# Tuning a helical minibinder against 8-oxo-dGTP diphosphatase

The starting design is a 66-residue minibinder that lays two helices against 8-oxo-dGTP diphosphatase from Synergistota. All structures and binding changes here are computed predictions, not measurements.

Target sequence: MSERKKVTAAVIFKNGKVLVAQRSPESSLPNKWEFPGGKMEENETPEDCLKREIQEELNIDIKVKEYLCSSFFDYNHISIELMAYTCEWQSGKLKNNEHQALSWLNPEELRGLDMAPADWPIVEFILKS

Starting binder: QDLAGLSPEELREAILDLFMRMFQAVAREYRRVKREGRPGAPEELARLGALFDRIYEAYARFVEAQ

Predicted starting complex, target first:
């Protein structure tokens, strides 16, 4: 009977590297690394959500490509599906509007980060591919 | 039975939380080994990588069965 919340994550590739973002010290899960994205709004598709969130957070326009995988977790007794999509940077000038830090990493370097717990299934999916 | 007193949803929550805690624990060790750089670190990192893989495989099977 509980409704599952849908949250998006952008796996943005450029030159074989992937973009990760560090959460601020003031946020929940302070200083953890994550794939950027956010909660879907009412009547919003995952693609529209990703484009909106990435523009807000990073000031770039992306092409949303393929659904990659989902990470399922619960937070405050709410079931959450974190839906990951591969994305390409189309245009704009990268600006960090929300996070503590940004980093471009080779995928094999992701295991060396202090990733948010829910992002680990996405990391492992990327690496098994 | 007390464990059987959990709803299916509560049990699912607990199991997902356990997977998340396992990922975090392995990741913490991975970072420590990489940071310290002692002799044997490459072999230890490889072992921890294999552990990530096993945890992910179990996680994936669990979520598919839901």
């Amino acid at each position: 009977m509980s409704e599952r919340k849908k949250v998006t994550a952008a796996v943005i590739f450029k030159n074989g590297k992937v973009l990760v973002a560090q959460r601020s010290p003031e946020s929940s899960l302070p200083n953890k690394w994550e794939f950027p994205g956010g909660k879907m709004e009412e009547n919003e598709t995952p693609e529209d959500c990703l484009k909106r969130e990435i523009q807000e957070e990073l000031n770039i326009d992306i092409k949303v490509k393929e659904y990659l995988c989902s990470s399922f977790f619960d937070y405050n007794h709410i079931s959450i599906e974190l839906m990951a999509y591969t994305c390409e940077w189309q245009s704009g000038k990268l600006k960090n509007n929300e996070h503590q830090a940004l980093s471009w990493l080779n995928p094999e370097e992701l295991r060396g980060l202090d990733m948010a717990p829910a992002d680990w299934p996405i990391v492992e999916f990327i690496l098994k591919s | 039975q007390d464990l059987a007193g959990l709803s299916p949803e509560e049990l699912r929550e607990a199991i997902l939380d356990l997977f998340m805690r396992m990922f975090q624990a392995v990741a913490r060790e991975y970072r420590r080994v990489k940071r310290e750089g002692r002799p044997g670190a490459p072999e230890e990192l490889a072992r921890l990588g294999a552990l990530f893989d096993r945890i992910y495989e179990a996680y994936a099977r669990f979520v598919e069965a839901q």

The binder's Met20, Phe23, Ala27, Phe52 and Tyr56 cover a helical patch around the target's Pro117, Trp120 and Pro121. To one side, binder Leu16, Tyr59 and Val63 meet a target strand at Phe72. To the other, binder Arg31 and Asp53 form salt bridges with target Asp114 and Arg111, respectively.

Each round changes the best design so far, which I call the parent.

## Round 1: M20I + G49E + Y56F + R61E

Binder Met20 packs against target Pro117 and Pro121, and Tyr56 against target Pro121, Glu124 and Lys128. Gly49 grazes the target's Arg111, while Arg61 has no stable partner.

The verdict is sharply reduced predicted binding, so the parent stays. No reliable pose emerges to inspect. Branching at position 20, a larger side chain at 49 or the missing hydroxyl at 56 could each contribute.

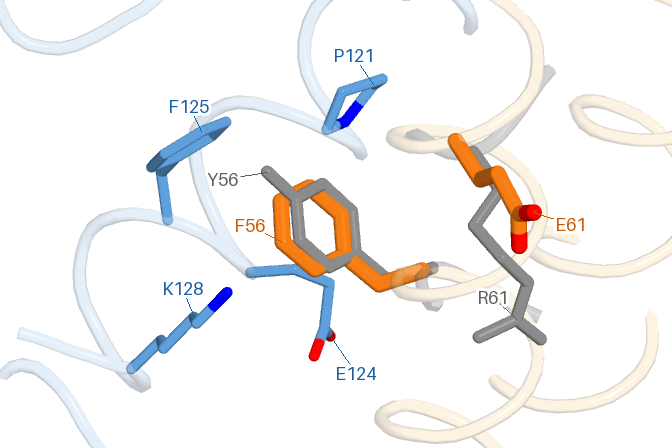
Y56F and R61E are shown with target Pro121, Glu124, Phe125 and Lys128, with old side chains gray, new ones orange and target residues blue. These views use one predicted model apiece and draw its polar contacts as dashes; the text follows the consensus of the predictions, so the two can differ.

## Round 2: E9Q + Y56H

Binder Glu9 only brushes the target's Met1, whereas Tyr56 spans target Pro121, Glu124 and Lys128.

The pair classifies as affinity-reducing in the prediction and is dropped. Gln9 skims target Ser2, and His56 keeps Pro121 and Glu124 but loses Lys128. The smaller, more polar ring probably covers this helix less well, though E9Q could share the blame.

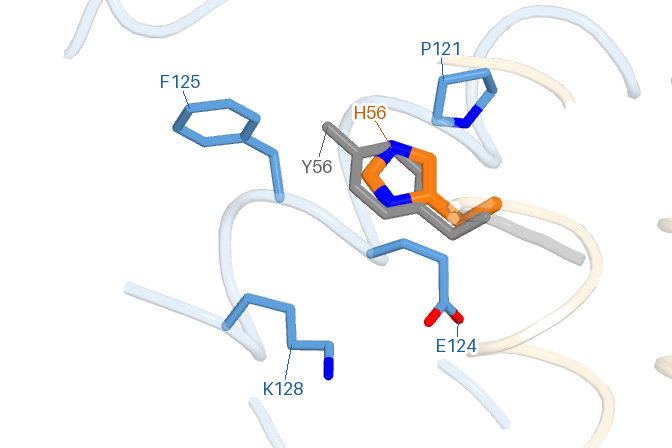
Y56H is shown with target Pro121, Glu124, Phe125 and Lys128.

## Round 3: G49A

Gly49, in the binder's second helix, makes only glancing contact with target Arg111.

Bottom line: predicted binding improves, and this becomes the parent. Ala49 touches Arg111 just as lightly, so contacts don't explain the gain. Alanine favors a helix much more than glycine does, and may steady this segment while adding little bulk.

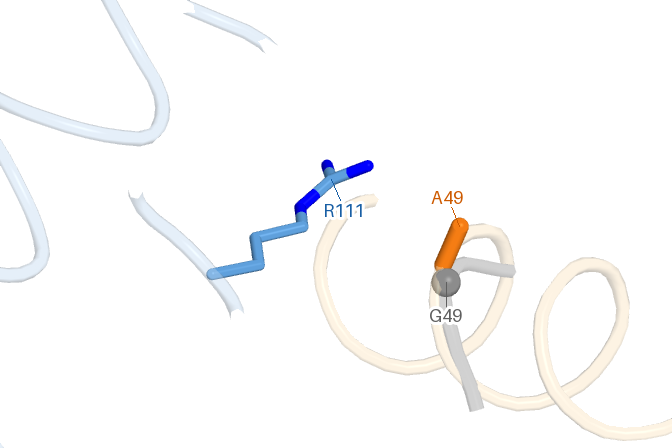
G49A is shown beside target Arg111.

## Round 4: Q24E + R38G

Binder Gln24 rests on target Pro117 and hydrogen-bonds to target Trp120. Arg38 sits in a binder loop with no consistent target contact.

Modelled binding improves over the parent, and both changes carry forward. Glu24 keeps Pro117 and trades the hydrogen bond for a salt bridge with target Lys32, while Gly38 stays off the interface. The new charge pair is the likelier cause, although neither change is isolated.

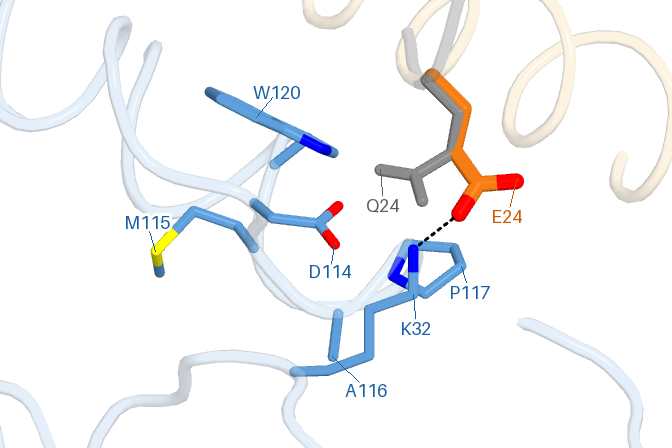
Q24E is shown with nearby target residues including Lys32, Asp114, Pro117 and Trp120.

## Round 5: R31W

Binder Arg31 lies along the target's Gly112, Leu113 and Asp114, hydrogen-bonding to the Leu113 backbone and pairing with the Asp114 carboxylate.

The verdict on R31W is a large drop in predicted binding, and it is discarded. The variant has no dependable pose. Tryptophan is rigid and uncharged, so it presumably cannot replace a flexible cation that satisfies both backbone and acid.

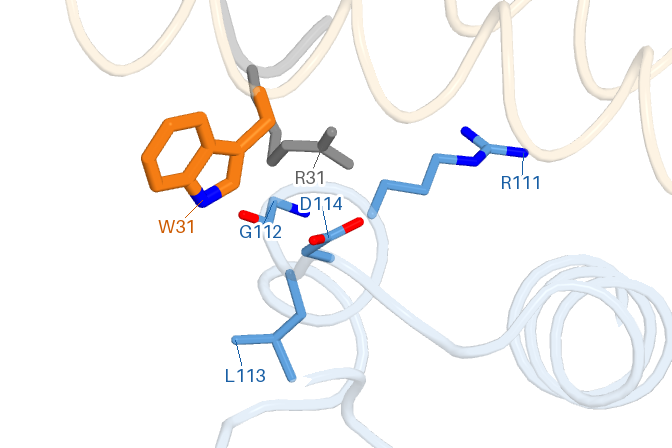
R31W is shown with target Arg111, Gly112, Leu113 and Asp114.

## Round 6: V63I

Val63, near the binder's C-terminus, packs against target Phe72.

This one is classed as affinity-neutral in the prediction, so the parent stands. Ile63 meets the same ring. Elsewhere, binder Leu16 gains contact with target Asp74, and binder Glu13 no longer has its charge close to that acid. Either branched hydrophobe seems adequate for Phe72.

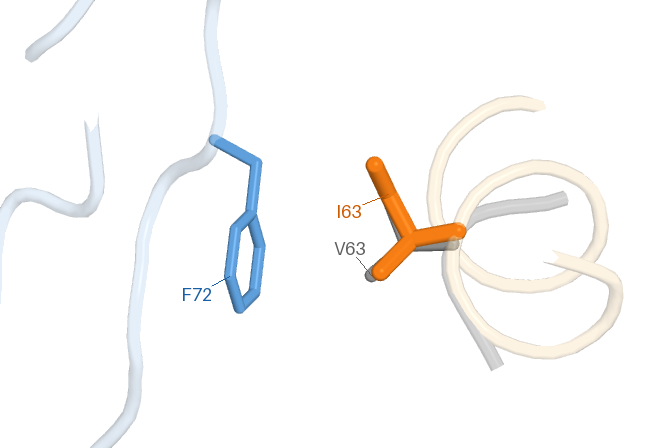
V63I is shown against target Phe72.

## Round 7: R28K + K34L

Arg28 and Lys34 are in the binder's first helix, and neither holds a lasting target contact.

Bottom line: expected binding is essentially unaffected, and the pair is not adopted. Lys28 stays clear, while Leu34 just reaches target Gly112, probably burying too little surface to matter.

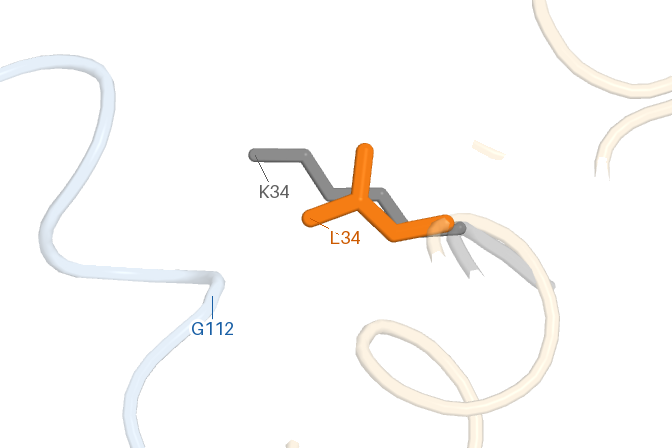
K34L is shown near target Gly112.

## Round 8: R54E

Arg54, in the binder's second helix, has no regular partner on the target.

Computed binding holds steady versus the parent, which remains in place. Glu54 finds no partner either, which likely explains why even a charge reversal passes unnoticed.

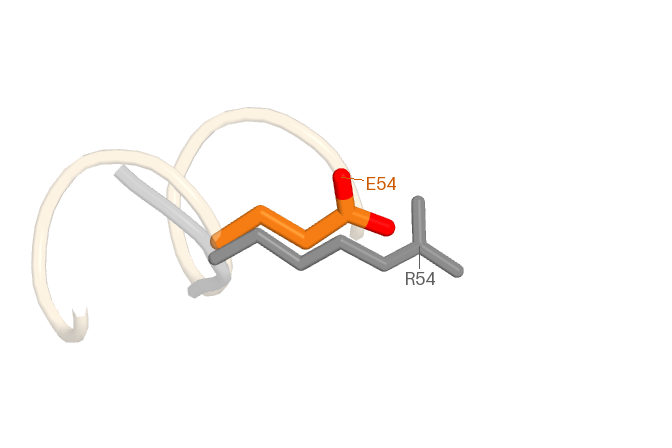
R54E is shown, with no target residue close enough to draw.

## Round 9: R28K + A50E

Neither binder Arg28 nor Ala50 consistently touches the target.

The verdict is about unchanged predicted binding, so neither change is taken up here. Lys28 and Glu50 also stay off the interface, where charged side chains can presumably just face water.

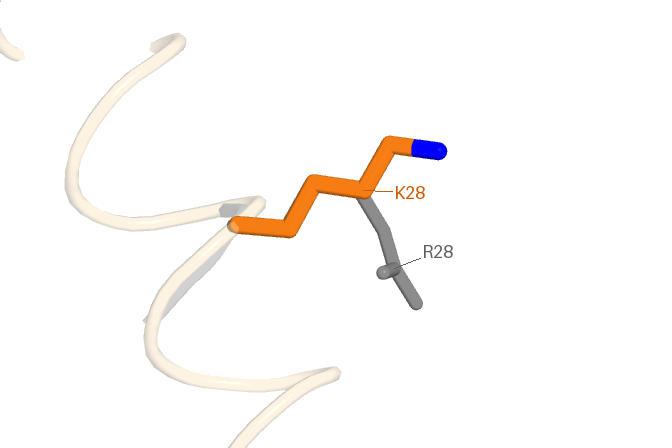
R28K is shown, with no target residue within drawing range.

## Round 10: R31L + A49E + Y56N + E57R

Binder Arg31 grips the target's Leu113 backbone and Asp114, and Ala49 grazes target Arg111. Tyr56 covers target Pro121, Glu124, Phe125 and Lys128, and Glu57 forms a salt bridge with that lysine.

The prediction classes this set as strongly affinity-reducing, and it is dropped. Leu31 keeps the packing but neither polar bond, Glu49 presses on Arg111, Asn56 retains only Glu124, and Arg57 loses Lys128. The pose shifts, breaking binder Asp53's bridge to Arg111 and binder Glu13's hydrogen bond to target His77. With so much lost, no single culprit stands out.

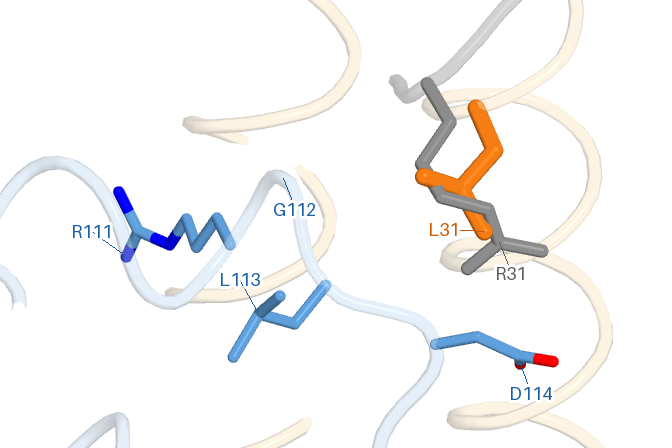
R31L is shown with target Arg111, Gly112, Leu113 and Asp114.

## Round 11: E24N

Binder Glu24 pairs with target Lys32 and lies against target Pro117.

Bottom line on E24N: much poorer predicted binding, so glutamate stays. Asn24 keeps Pro117 and hydrogen-bonds to target Trp120, as glutamine did, but loses the salt bridge. That supports a role for the charge, and asparagine's weak helix preference may add to the cost.

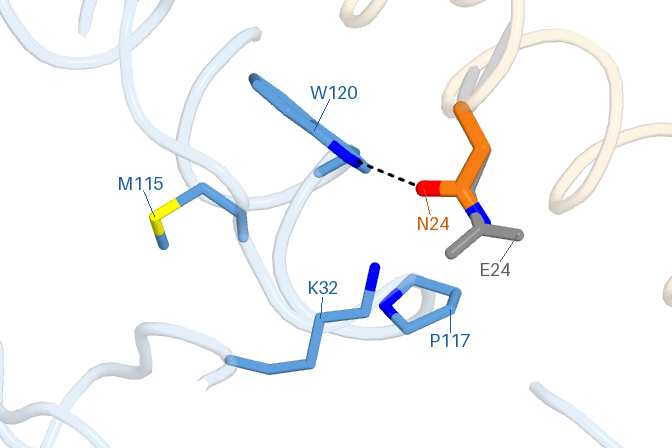
E24N is shown with target Lys32, Met115, Pro117 and Trp120.

## Round 12: E13I + R31Y

Binder Glu13 hydrogen-bonds to target His77 but sits against the like-charged target Asp74. Arg31 holds the target's Gly112 to Asp114 stretch.

Modelled binding deteriorates badly versus the parent, and the pair is set aside. Ile13 touches Asp74 without the His77 bond, Tyr31 only skims its stretch, and binder Met20 loses target Ala118. Given round 5, losing the arginine is the likelier problem.

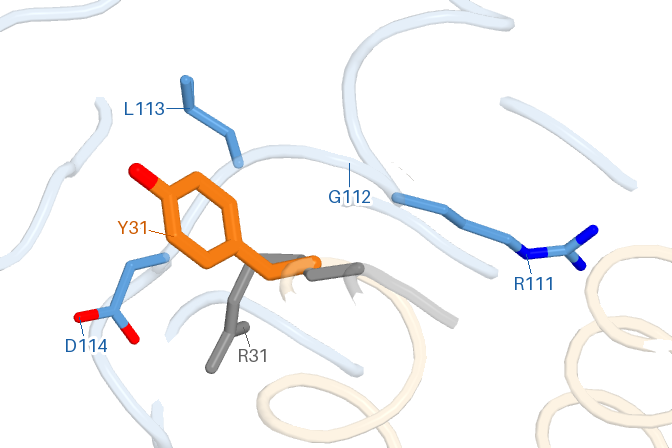
R31Y is shown with target Arg111, Gly112, Leu113 and Asp114.

## Round 13: D53V

Binder Asp53 forms a salt bridge with target Arg111 while lying near the like-charged target Glu124.

The verdict is greatly reduced predicted binding, and aspartate stays. No trustworthy pose results. Valine would remove any repulsion from Glu124, but it probably suits these charged surroundings poorly and is also a mediocre helix former.

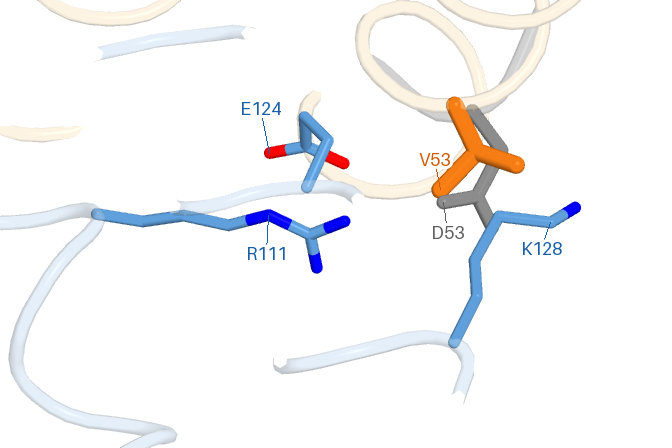
D53V is overlaid on the parent's pose, with target Arg111, Glu124 and Lys128.

## Round 14: F23Y + E24G

Binder Phe23 sits on target Trp120 and Pro121, while Glu24 engages target Lys32 and Pro117.

These changes classify as strongly affinity-reducing in the prediction and go no further. Tyr23 keeps both partners, but Gly24 loses both and merely brushes Trp120. As in round 11, the missing salt bridge could account for the drop, so tyrosine's own effect is unresolved.

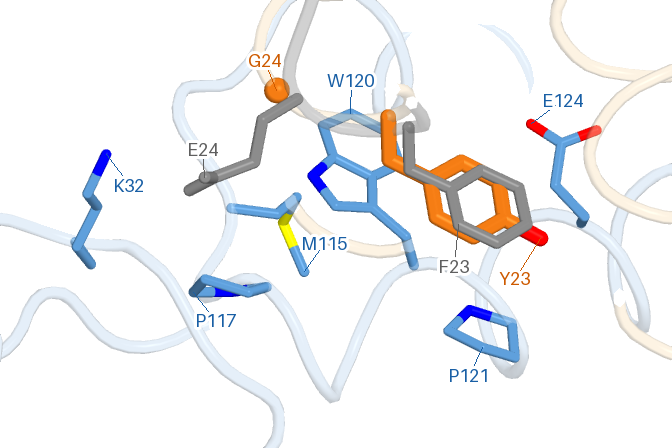
F23Y and E24G are shown with target residues including Lys32, Pro117, Trp120 and Pro121.

## Round 15: E13G + K34L + A50E + V63I

Binder Glu13 bonds to target His77 and lies against target Asp74. Lys34 and Ala50 have no firm contacts, and Val63 meets target Phe72.

Bottom line: predicted binding improves, and all four changes enter the parent. Gly13 only grazes Asp74, Leu34 brushes target Gly112, Glu50 stays clear and Ile63 keeps Phe72. The latter three appeared in neutral rounds, which points to relief of the repulsion between two acids. Still, E13G is not isolated, and round 6 eased that repulsion with no gain, so the combination may matter.

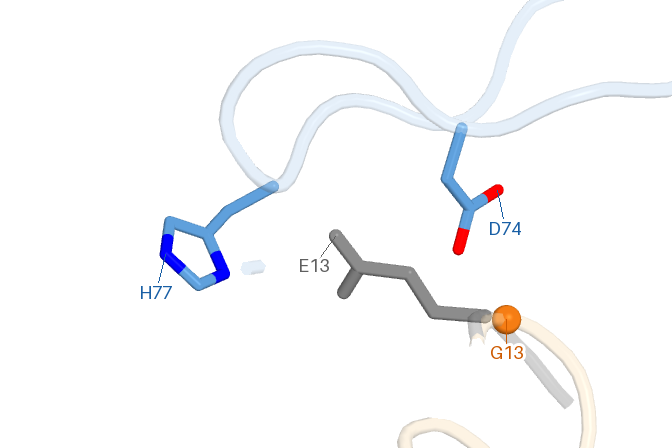
E13G is shown with target Asp74 and His77.

## Round 16: A49L + E50R

Binder Ala49 lightly touches target Arg111, and Glu50 has no stable target partner.

Computed binding falls far below the parent's, so both changes are dropped. Leu49 now packs against Arg111, while Arg50 stays off the interface. More contact need not help: leucine may crowd that arginine, and the added positive charge nearby could also hurt.

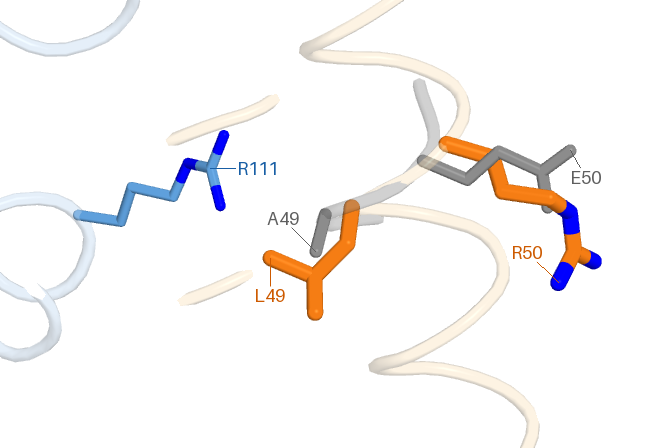
A49L and E50R are shown with target Arg111.

## Round 17: E24M + Y30F + R31G + A49R

Binder Glu24 pairs with target Lys32 and touches Pro117, close to the target's acidic Asp114. Tyr30 covers target Arg111 and Gly112, Arg31 holds target Gly112 to Asp114, and Ala49 grazes Arg111.

The verdict is far weaker predicted binding, and the parent stays. Met24 keeps only Pro117, Phe30 preserves tyrosine's contacts, and Gly31 loses contact. Arg49 puts a positive charge against Arg111, and binder Met20 loses target Ala118. Two lost salt bridges plus a new repulsion plausibly explain the result.

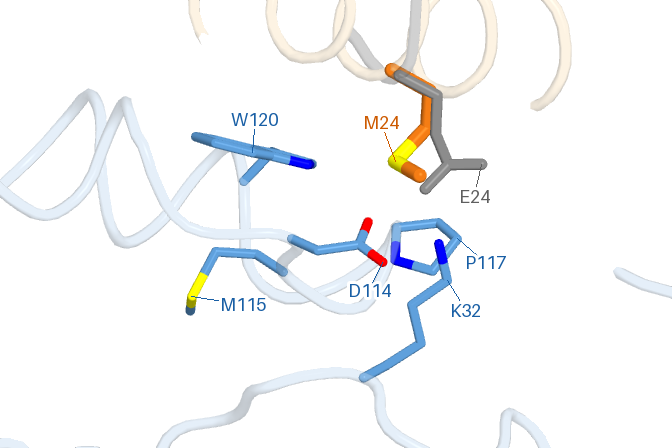
E24M is shown with target Lys32, Asp114, Met115, Pro117 and Trp120.

## Round 18: M20L + E57D

Binder Met20 packs against target Pro117, Ala118 and Pro121, and Glu57 pairs with target Lys128.

The prediction classes the pair as affinity-neutral, so the parent is retained. Leu20 keeps those contacts and adds target Phe73, Asp57 keeps the salt bridge, and binder Phe23 gains target Glu124. Both swaps apparently preserve the chemistry that counts.

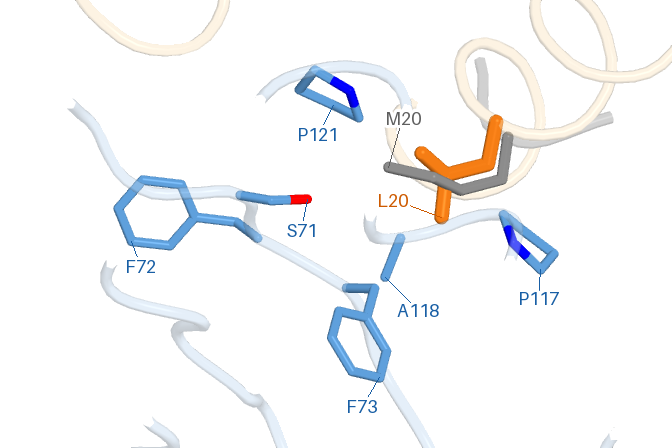
M20L is shown with target residues including Phe73, Pro117, Ala118 and Pro121.

## The best design

The round 15 design comes out on top, with a confidently modelled interface and far better predicted binding than the start. It carries E13G + Q24E + K34L + R38G + G49A + A50E + V63I.

Final binder: QDLAGLSPEELRGAILDLFMRMFEAVAREYRRVLREGGPGAPEELARLAELFDRIYEAYARFIEAQ

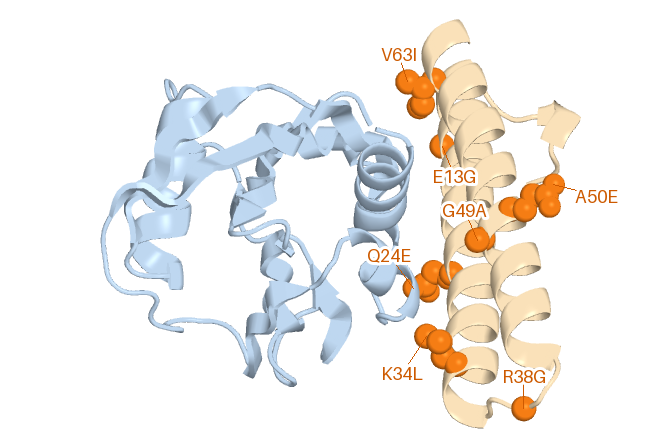
The final complex has the target in pale blue, the binder in pale orange and side chains differing from the start as orange spheres.

## What this target wants

The predictions favor a hydrophobic center over the target's Pro117, Trp120 and Pro121, supplied by binder Met20 (leucine appears tolerated), Phe23, Ala27, Phe52 and Tyr56. Binder Leu16, Tyr59 and valine or isoleucine at 63 cover target Phe72, with Tyr59 also bonding to its backbone, and Tyr30 covers target Arg111 and Gly112. Several of these are never varied, so their case rests on modelled contacts. Every replacement of Tyr56 fares worse, though always alongside other changes.

Around that center, they favor matched charges: binder Glu24 for target Lys32, Arg31 for target Asp114 and the Leu113 backbone, and an acid at 57 for target Lys128. Keep binder Asp53 too, since valine there is costly, although its bridge to Arg111 is not among the final design's contacts.

They also favor alanine at binder position 49 and, more tentatively, glycine over an acid at 13, beside target Asp74. Avoid uncharged replacements at 24 and 31, and be wary of anything larger than alanine at 49. Binder positions 28 and 54, off the interface, look like safer places to vary.